Researcher: The target is a 3-keto-disaccharide hydrolase domain-containing protein from Bacteroidota, with this sequence: MKKSILSLSVLGLLASACGSAEKGDTEKESVQEEVAVKTETASQEEWTPLFNGQNLDGWTSYNKETVGPAWKVEDGVLYLDASNKENWQVNGGGDIVTDKVYGNFHLKLDWKISENGNSGIIFLVQELDKYKHSWNTGPEYQLLDNDGHPDGKIEKHRTGDLYDLIKATEEAENPVGEWNTSEIIVNQGKLTFKLNGVTTVETTLWNDSWNELIANSKFKNTEGFGQYQEGKIALQDHGNNVWFKNIMIKEL

The starting nanobody, numbered sequentially along its chain, is: QVQLQESGGGLVQAGGSLRLSCAASGSTFVINNMGWYRQAPGKEREFVATISRDGSTVYADSVKGRFTISRDNAKNTVYLQMNSLKPEDTAVYYCAVEASEDEDHPRGYYYWGQGTQVTVSS

In silico complex, binder last:
Amino acid sequence: MKKSILSLSVLGLLASACGSAEKGDTEKESVQEEVAVKTETASQEEWTPLFNGQNLDGWTSYNKETVGPAWKVEDGVLYLDASNKENWQVNGGGDIVTDKVYGNFHLKLDWKISENGNSGIIFLVQELDKYKHSWNTGPEYQLLDNDGHPDGKIEKHRTGDLYDLIKATEEAENPVGEWNTSEIIVNQGKLTFKLNGVTTVETTLWNDSWNELIANSKFKNTEGFGQYQEGKIALQDHGNNVWFKNIMIKEL
Amino acid sequence: QVQLQESGGGLVQAGGSLRLSCAASGSTFVINNMGWYRQAPGKEREFVATISRDGSTVYADSVKGRFTISRDNAKNTVYLQMNSLKPEDTAVYYCAVEASEDEDHPRGYYYWGQGTQVTVSS
């Protein structure tokens, strides 16, 4: 036992030993530090893949039992093939969503997008019949060709923004068609976005300020938006080619 | 389904003016943002101007003071008044609009027109 090496920053809660001690001294000695260590250790899981690099196991189309055929996997890359459209909508597309629900988490993924492309990473998503779309409940990390797409001229609609709520503090995107790394961190009501290692958004969820942001946004009349403290992760179909890889999550 | 029809292009002498129109048609949709882009031969498509539903506008630096974007929400039509035209303004002009089924669906899709040619002779 050990955890002994995992001597984290633990507060003077050191254990006191109790008499069942023959090896038991060792066993008893772990009490107080082990409690503090266990508490911290319990909140730090390993990175696990949300995308296995081979198929779409663990994902379904929003409110469906299968994944739309426009989402494809090739050479470890998950992508939306938006080449086949009808009325500007991708045939066989739609948002895809994880099977698992996450509360406190650190999501990290790589992405790239086509010229003029629009997509997003939507989190804390509820899959309930009354919510027709993932964005009814889930806030969005915007993915966009800022120069080519019309939303690039709208404040709070650009890459790295918390869509329509908070603009990124700086622009850190790579040129369109090149890979970017994005991170979303939700931990006990604190939200952080990163783009290519640069923090773009920091805010506190579920307080009066959060509700004021929503009330001043396009989501002001969207029942349930931004109100859930756990939910699924979704990747958005907004009608353009987008590629993802190295999709990893750590529960916090 | 949203269909877009641009009109108003043509050939004009440098220093002249043109007014482009783009009418959005179809049923049961709300038009949010509207804008104009242009593409000259051999060049990338570039932004010209946008106008939000509340009338807020953004212009590319190259057209500020010469071009004016406006919209008629009752007709779902966006206009681009282009004054003091230069040969460098020669391009195919495309309108782009963000449309959604109604105000309860804040995430709309962008639709593009077929384009209208503007040619400015020196």
């Amino acid at each position: 036992m050990k955890k002994s090496i995992l001597s984290l920053s633990v507060l003077g809660l050191l254990a006191s030993a109790c008499g069942s001690a023959e090896k038991g001294d060792t066993e008893k000695e772990s009490v107080q530090e082990e409690v503090a260590v266990k508490t911290e250790t319990a909140s730090q899981e390993e990175w696990t893949p949300l995308f296995n690099g081979q198929n779409l196991d663990g994902w379904t189309s929003y409110n469906k039992e299968t994944v739309g055929p426009a989402w494809k996997v090739e050479d470890g890359v998950l992508y939306l093939d938006a080449s086949n459209k009808e009325n500007w909508q991708v045939n066989g597309g739609g948002d895809i969503v994880t099977d698992k629900v996450y509360g406190n988490f650190h999501l990290k993924l790589d992405w790239k997008i086509s010229e003029n492309g629009n997509s997003g990473i939507i989190f804390l998503v509820q899959e309930l019949d009354k919510y027709k779309h993932s964005w009814n409940t889930g806030p969005e990390y915007q993915l966009l060709d800022n120069d080519g797409h019309p939303d690039g001229k709208i404040e709070k609609h650009r890459t790295g923004d918390l869509y329509d709520l908070i603009k990124a503090t700086e622009e850190a995107e790579n040129p369109v068609g090149e890979w970017n790394t994005s991170e979303i961190i939700v931990n006990q009501g604190k939200l952080t976005f990163k783009l290519n290692g640069v923090t773009t958004v920091e805010t506190t969820l579920w307080n009066d300020s959060w509700n004021e942001l929503i009330a001043n946004s396009k989501f002001k009349n969207t029942e349930g938006f931004g109100q859930y403290q756990e939910g699924k992760i979704a990747l958005q179909d907004h009608g353009n080619n987008v590629w993802f890889k190295n999709i990893m999550i750590k529960e916090l | 389904q949203v269909q877009l029809q641009e009109s108003g292009g043509g050939l004009v002498q440098a220093g002249g003016s043109l007014r482009l129109s783009c009418a959005a048609s179809g049923s049961t949709f709300v038009i949010n943002n509207m804008g104009w882009y242009r593409q000259a031969p051999g060049k990338e498509r570039e932004f010209v101007a946008t106008i939000s539903r509340d009338g807020s506008t953004v212009y590319a630096d190259s057209v500020k003071g010469r071009f004016t974007i406006s919209r008629d929400n009752a007709k779902n039509t966006v206009y681009l008044q282009m004054n003091s035209l230069k040969p460098e303004d020669t391009a195919v002009y495309y309108c782009a609009v963000e449309a959604s089924e109604d105000e309860d669906h804040p995430r709309g899709y962008y639709y593009w027109g077929q384009g209208t040619q503007v040619t400015v002779s020196s």

Modeller: All the structures and outcomes here are computed, so each effect is a prediction about the interface, not a measurement.

Researcher: What does E98K+Y109T do in the binder's CDR3?

Modeller: Computed binding goes down sharply. In the parent, E98 forms a salt bridge with the target's K218, despite lying near the similarly charged D151, and Y109 rests against the target's H238. Lysine would put a positive charge beside K218, and threonine removes an aromatic ring. The mutant has no reliable placement on the target, and either replacement could be responsible.

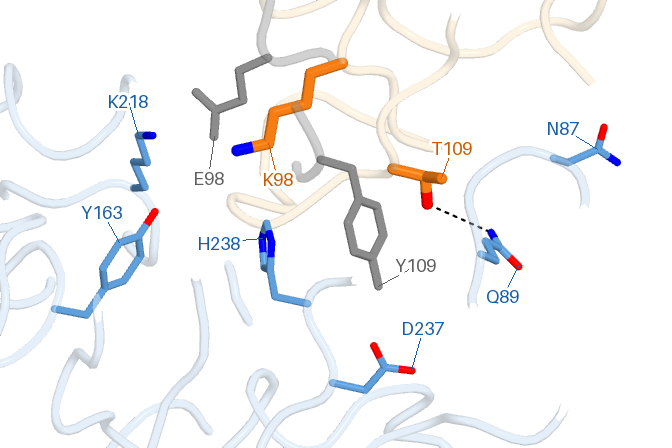
E98K+Y109T is shown near target residues including K218 and H238, with old side chains gray, new ones orange and the target's residues blue. Dashes in these pictures mark polar contacts in a single prediction; the discussion ignores those that don't recur across predictions.

Researcher: How about Y111I, at the end of CDR3?

Modeller: It ranks level with the parent, which stays. Isoleucine touches the target's W88 just as tyrosine does, suggesting that this contact needs no aromatic ring. A hydrogen bond from the binder's framework R45 to the target's N116 disappears with no evident net cost.

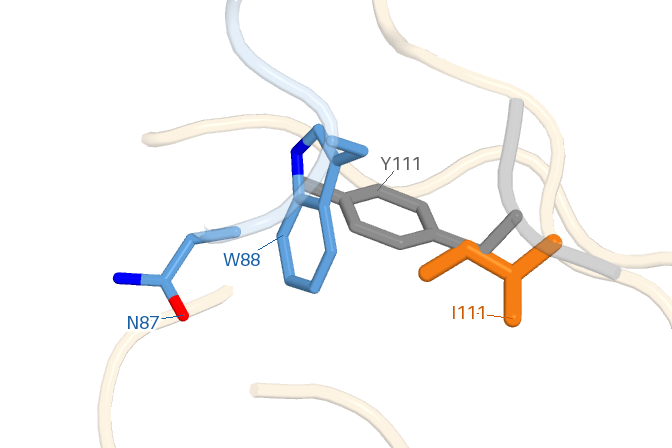
Y111I is shown beside the target's N87 and W88.

Researcher: What happens with R107F, in the middle of that loop?

Modeller: It is predicted to be harmless but no improvement, so R107 remains. The arginine makes a salt bridge with the target's E140, hydrogen-bonds to Q236 and lies against Y163 and H238. Phenylalanine gives up the polar bonds, keeps Y163 and H238, and reaches the target's W135 and F219. The added aromatic contact plausibly makes up for what is lost.

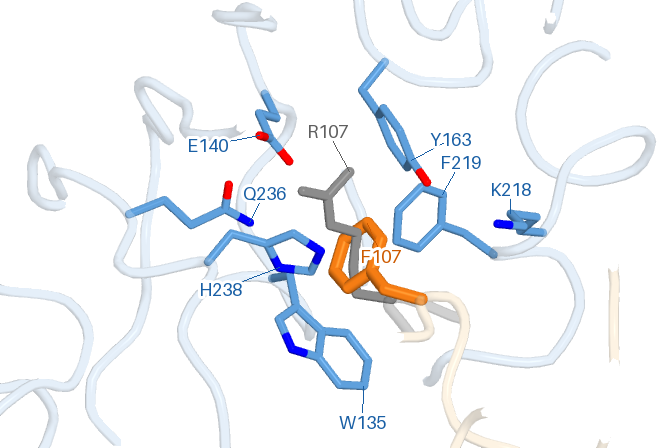
R107F is shown among target residues including W135, E140, Y163, F219 and H238.

Researcher: And E98L+D104I, both in CDR3?

Modeller: That mutant scores far below the parent. Leucine cannot maintain E98's salt bridge to the target's K218, while D104 only grazes the target's W135 to begin with. That makes position 98 the likelier cause, but the replacements come together and the predicted complex is too uncertain to show new contacts.

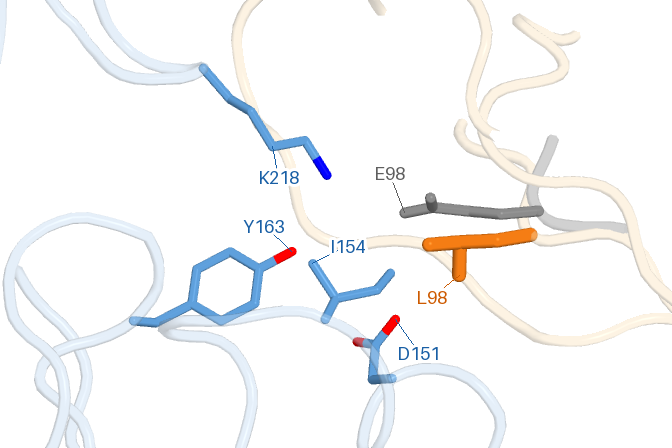
E98L, with the mutant laid onto the parent's pose, is shown near the target's D151, I154, Y163 and K218.

Researcher: What about Y109V by itself?

Modeller: Computed binding is essentially unchanged, and the parent is kept. Valine touches the target's W88 instead of H238, while the binder's R107 gains a hydrogen bond to H238. Position 109 thus seems able to take a smaller hydrophobic side chain, perhaps because other contacts compensate.

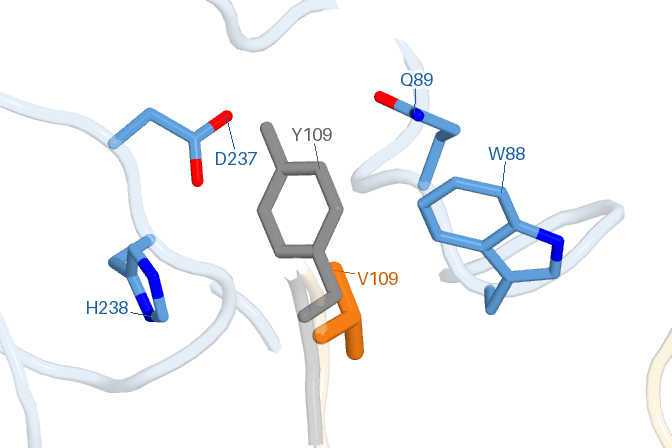
Y109V is shown with the target's W88, Q89, D237 and H238.

Researcher: How does its neighbour respond to Y110T?

Modeller: The mutant ranks lower. The binder's Y110 lies along the target's H149, P150 and D151 and hydrogen-bonds to D151. Threonine also has a hydroxyl, but is probably too short to cover that surface and reach the aspartate. This is inferred from the parent, since the mutant's position is uncertain.

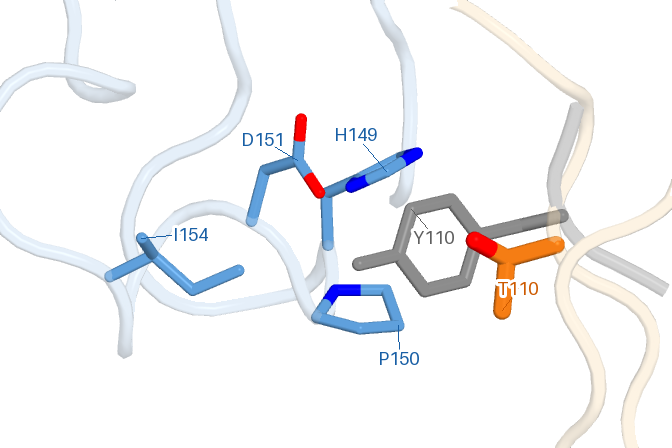
Y110T is shown beside the target's H149, P150, D151 and I154.

Researcher: And Y110K, with a longer side chain?

Modeller: It is predicted to be very harmful. Lysine could in principle pair with the target's D151, yet no dependable binding arrangement emerges. A flexible, charged chain is probably a poor substitute for a flat ring against H149 and P150.

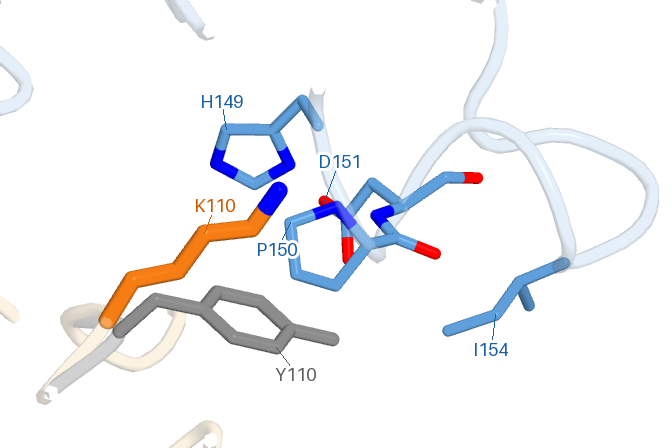
Y110K, with the mutant laid onto the parent's pose, is shown near the target's H149, P150, D151 and I154.

Researcher: What does Y111D do?

Modeller: It comes out ahead in the prediction and becomes the parent. Aspartate keeps the contact with the target's W88 and adds a hydrogen bond to it. A carboxylate is a good partner for an indole NH, which may explain why it helps where isoleucine makes no difference.

The wider interface shifts too. The binder's A99 now touches W88, and backbone hydrogen bonds link its Q1 to the target's N87 and its P106 to the target's Y163. Meanwhile, the binder's N33 leaves the target's I154, and the R45 bond to N116 is lost. The gain may therefore extend beyond the new bond at 111.

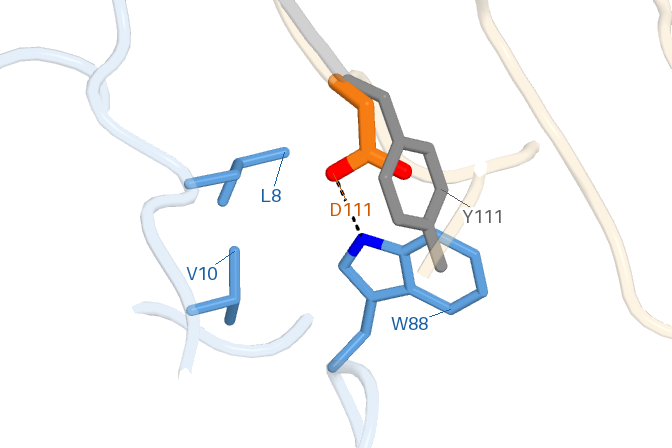
Y111D, with the old binder laid onto the new pose, is shown with the target's W88, L8 and V10.

Researcher: From that parent, what is the effect of P106V in CDR3?

Modeller: Computed binding goes down, so proline stays. Both side chains nestle against the target's W135, K218 and F219, and both residues keep a backbone hydrogen bond with K218. The backbone bond to Y163 is missing with valine. That loss, or the loss of proline's rigidity, may matter in this parent.

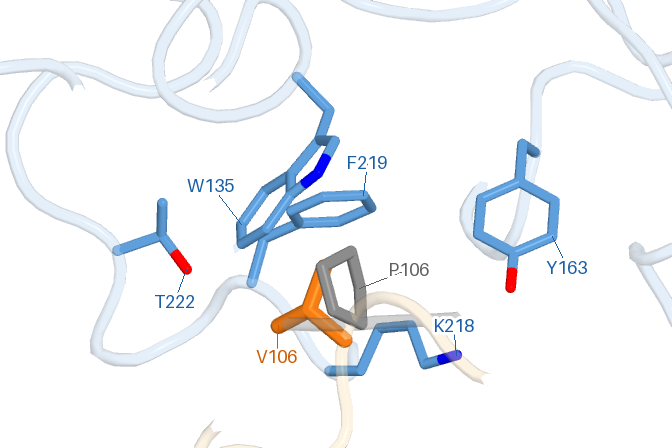
P106V is shown among the target's W135, Y163, K218, F219 and T222.

Researcher: How does R107L fare?

Modeller: It scores about even with the parent and is not carried forward. Here the binder's R107 hydrogen-bonds to the target's N118, Q142 and Q236, besides its salt bridge with E140. Leucine loses these bonds but still touches Y163 and H238 and adds W135. As with phenylalanine, nonpolar contact appears to offset the missing polar bonds.

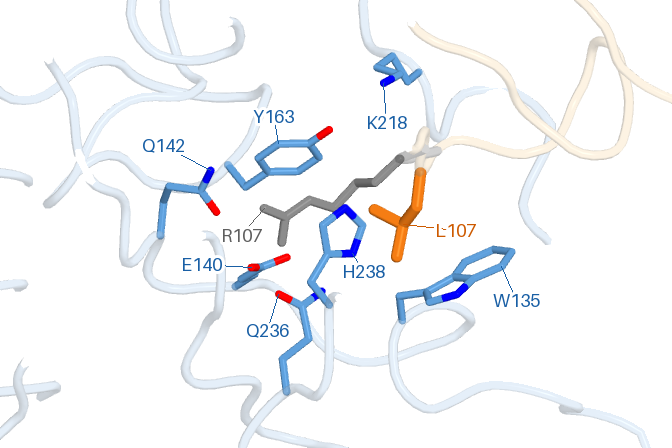
R107L is shown among target residues including W135, E140, Y163 and H238.

Researcher: What about Y110Q?

Modeller: It falls far behind in the prediction, with no trustworthy fit to the target. Glutamine could replace tyrosine's hydrogen bond to the target's D151, but offers no ring to lay against H149 and P150. Together with threonine and lysine, this suggests that polarity alone is insufficient at 110.

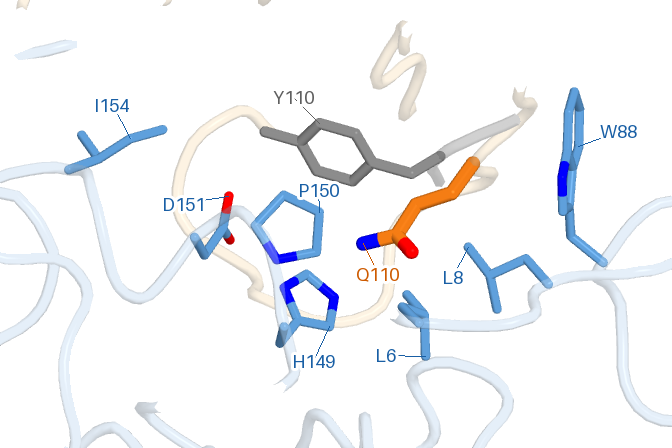
Y110Q, with the mutant laid onto the parent's pose, is shown near target residues including H149, P150 and D151.

Researcher: And R107K?

Modeller: It is predicted to be helpful, and this mutant is the new parent. Lysine preserves arginine's salt bridge with the target's E140, its hydrogen bonds to N118, Q142 and Q236, and its contacts with Y163 and H238. It also bonds to the backbone of S119 and sits snugly against N118 and Q236. Its compact charged tip may fit this polar pocket better than arginine's broad one. The gain comes despite the binder's Q1 losing its backbone bond to N87 and its V2 losing contact with W88.

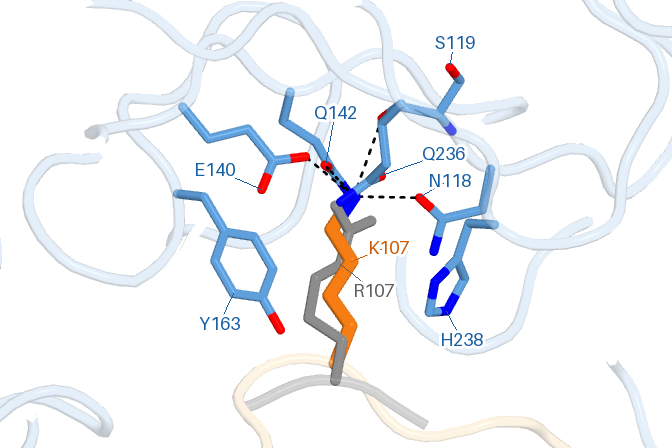
R107K is shown among the target's N118, S119, E140, Q142, Y163, Q236 and H238.

Researcher: What does E98A+Y109K do to that parent?

Modeller: The mutant ranks much lower and cannot be placed with confidence. Alanine removes the salt bridge with the target's K218, and lysine puts a charge where Y109 touches the target's W88 and H238. Every mutant that replaces E98 drops steeply, which points to that salt bridge, but each carries a second replacement, so E98's role is never isolated.

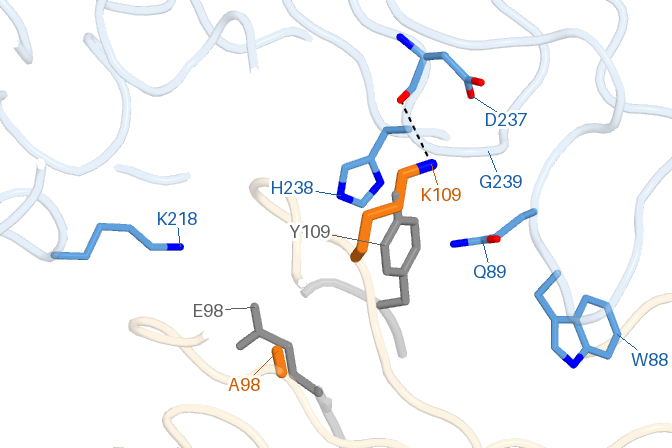
E98A+Y109K is shown near target residues including W88, K218 and H238.

Researcher: What happens with N32D+P106V, pairing CDR1 with CDR3?

Modeller: Computed binding goes up, and both replacements are kept. The binder's N32 has no consistent target contact, whereas D32 forms a salt bridge with the target's K218, joining E98. V106 touches W135, F219 and K218 and retains the backbone bond with K218, but loses the one with Y163. The binder's K107 also sits less closely against N118 and Q236.

Since P106V alone ranks lower in an earlier parent, the new salt bridge is a plausible source of the gain. However, N32D never appears alone and position 107 has changed since, so neither replacement can take sole credit.

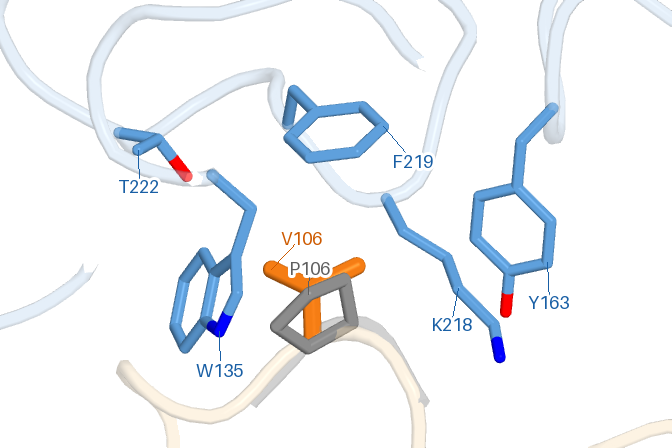
P106V is shown beside the target's W135, Y163, K218, F219 and T222.

Researcher: Which design is best overall?

Modeller: The one carrying N32D+P106V+R107K+Y111D, which ranks far above the start and has a confidently predicted interface: QVQLQESGGGLVQAGGSLRLSCAASGSTFVIDNMGWYRQAPGKEREFVATISRDGSTVYADSVKGRFTISRDNAKNTVYLQMNSLKPEDTAVYYCAVEASEDEDHVKGYYDWGQGTQVTVSS

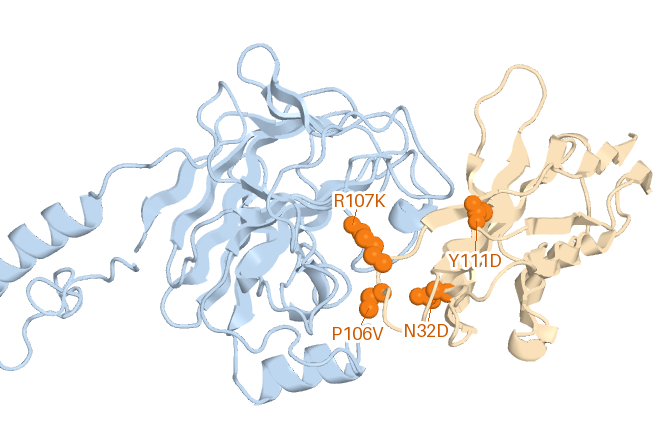
The whole final complex is shown with the target pale blue, the binder pale orange and side chains that differ from the start as orange spheres.

Researcher: What does this target want from a binder?

Modeller: The predictions favor an interface carried mainly by CDR3. They favor tyrosine at binder position 110, covering the target's H149 and P150 and bonding to D151. At 107 they favor lysine, reaching E140 and its polar neighbours, while arginine, phenylalanine and leucine are tolerated. At 111, aspartate bonding to the target's W88 does better than tyrosine or isoleucine.

With less certainty, they favor acidic residues at 32 and 98 facing the target's K218. Position 106 suits a compact nonpolar side chain against W135 and F219, though valine comes out ahead only alongside D32 and K107. Position 109 accepts tyrosine or valine. The changes to avoid are swapping Y110 for a nonaromatic polar residue and, as far as the paired replacements show, removing or reversing E98's charge.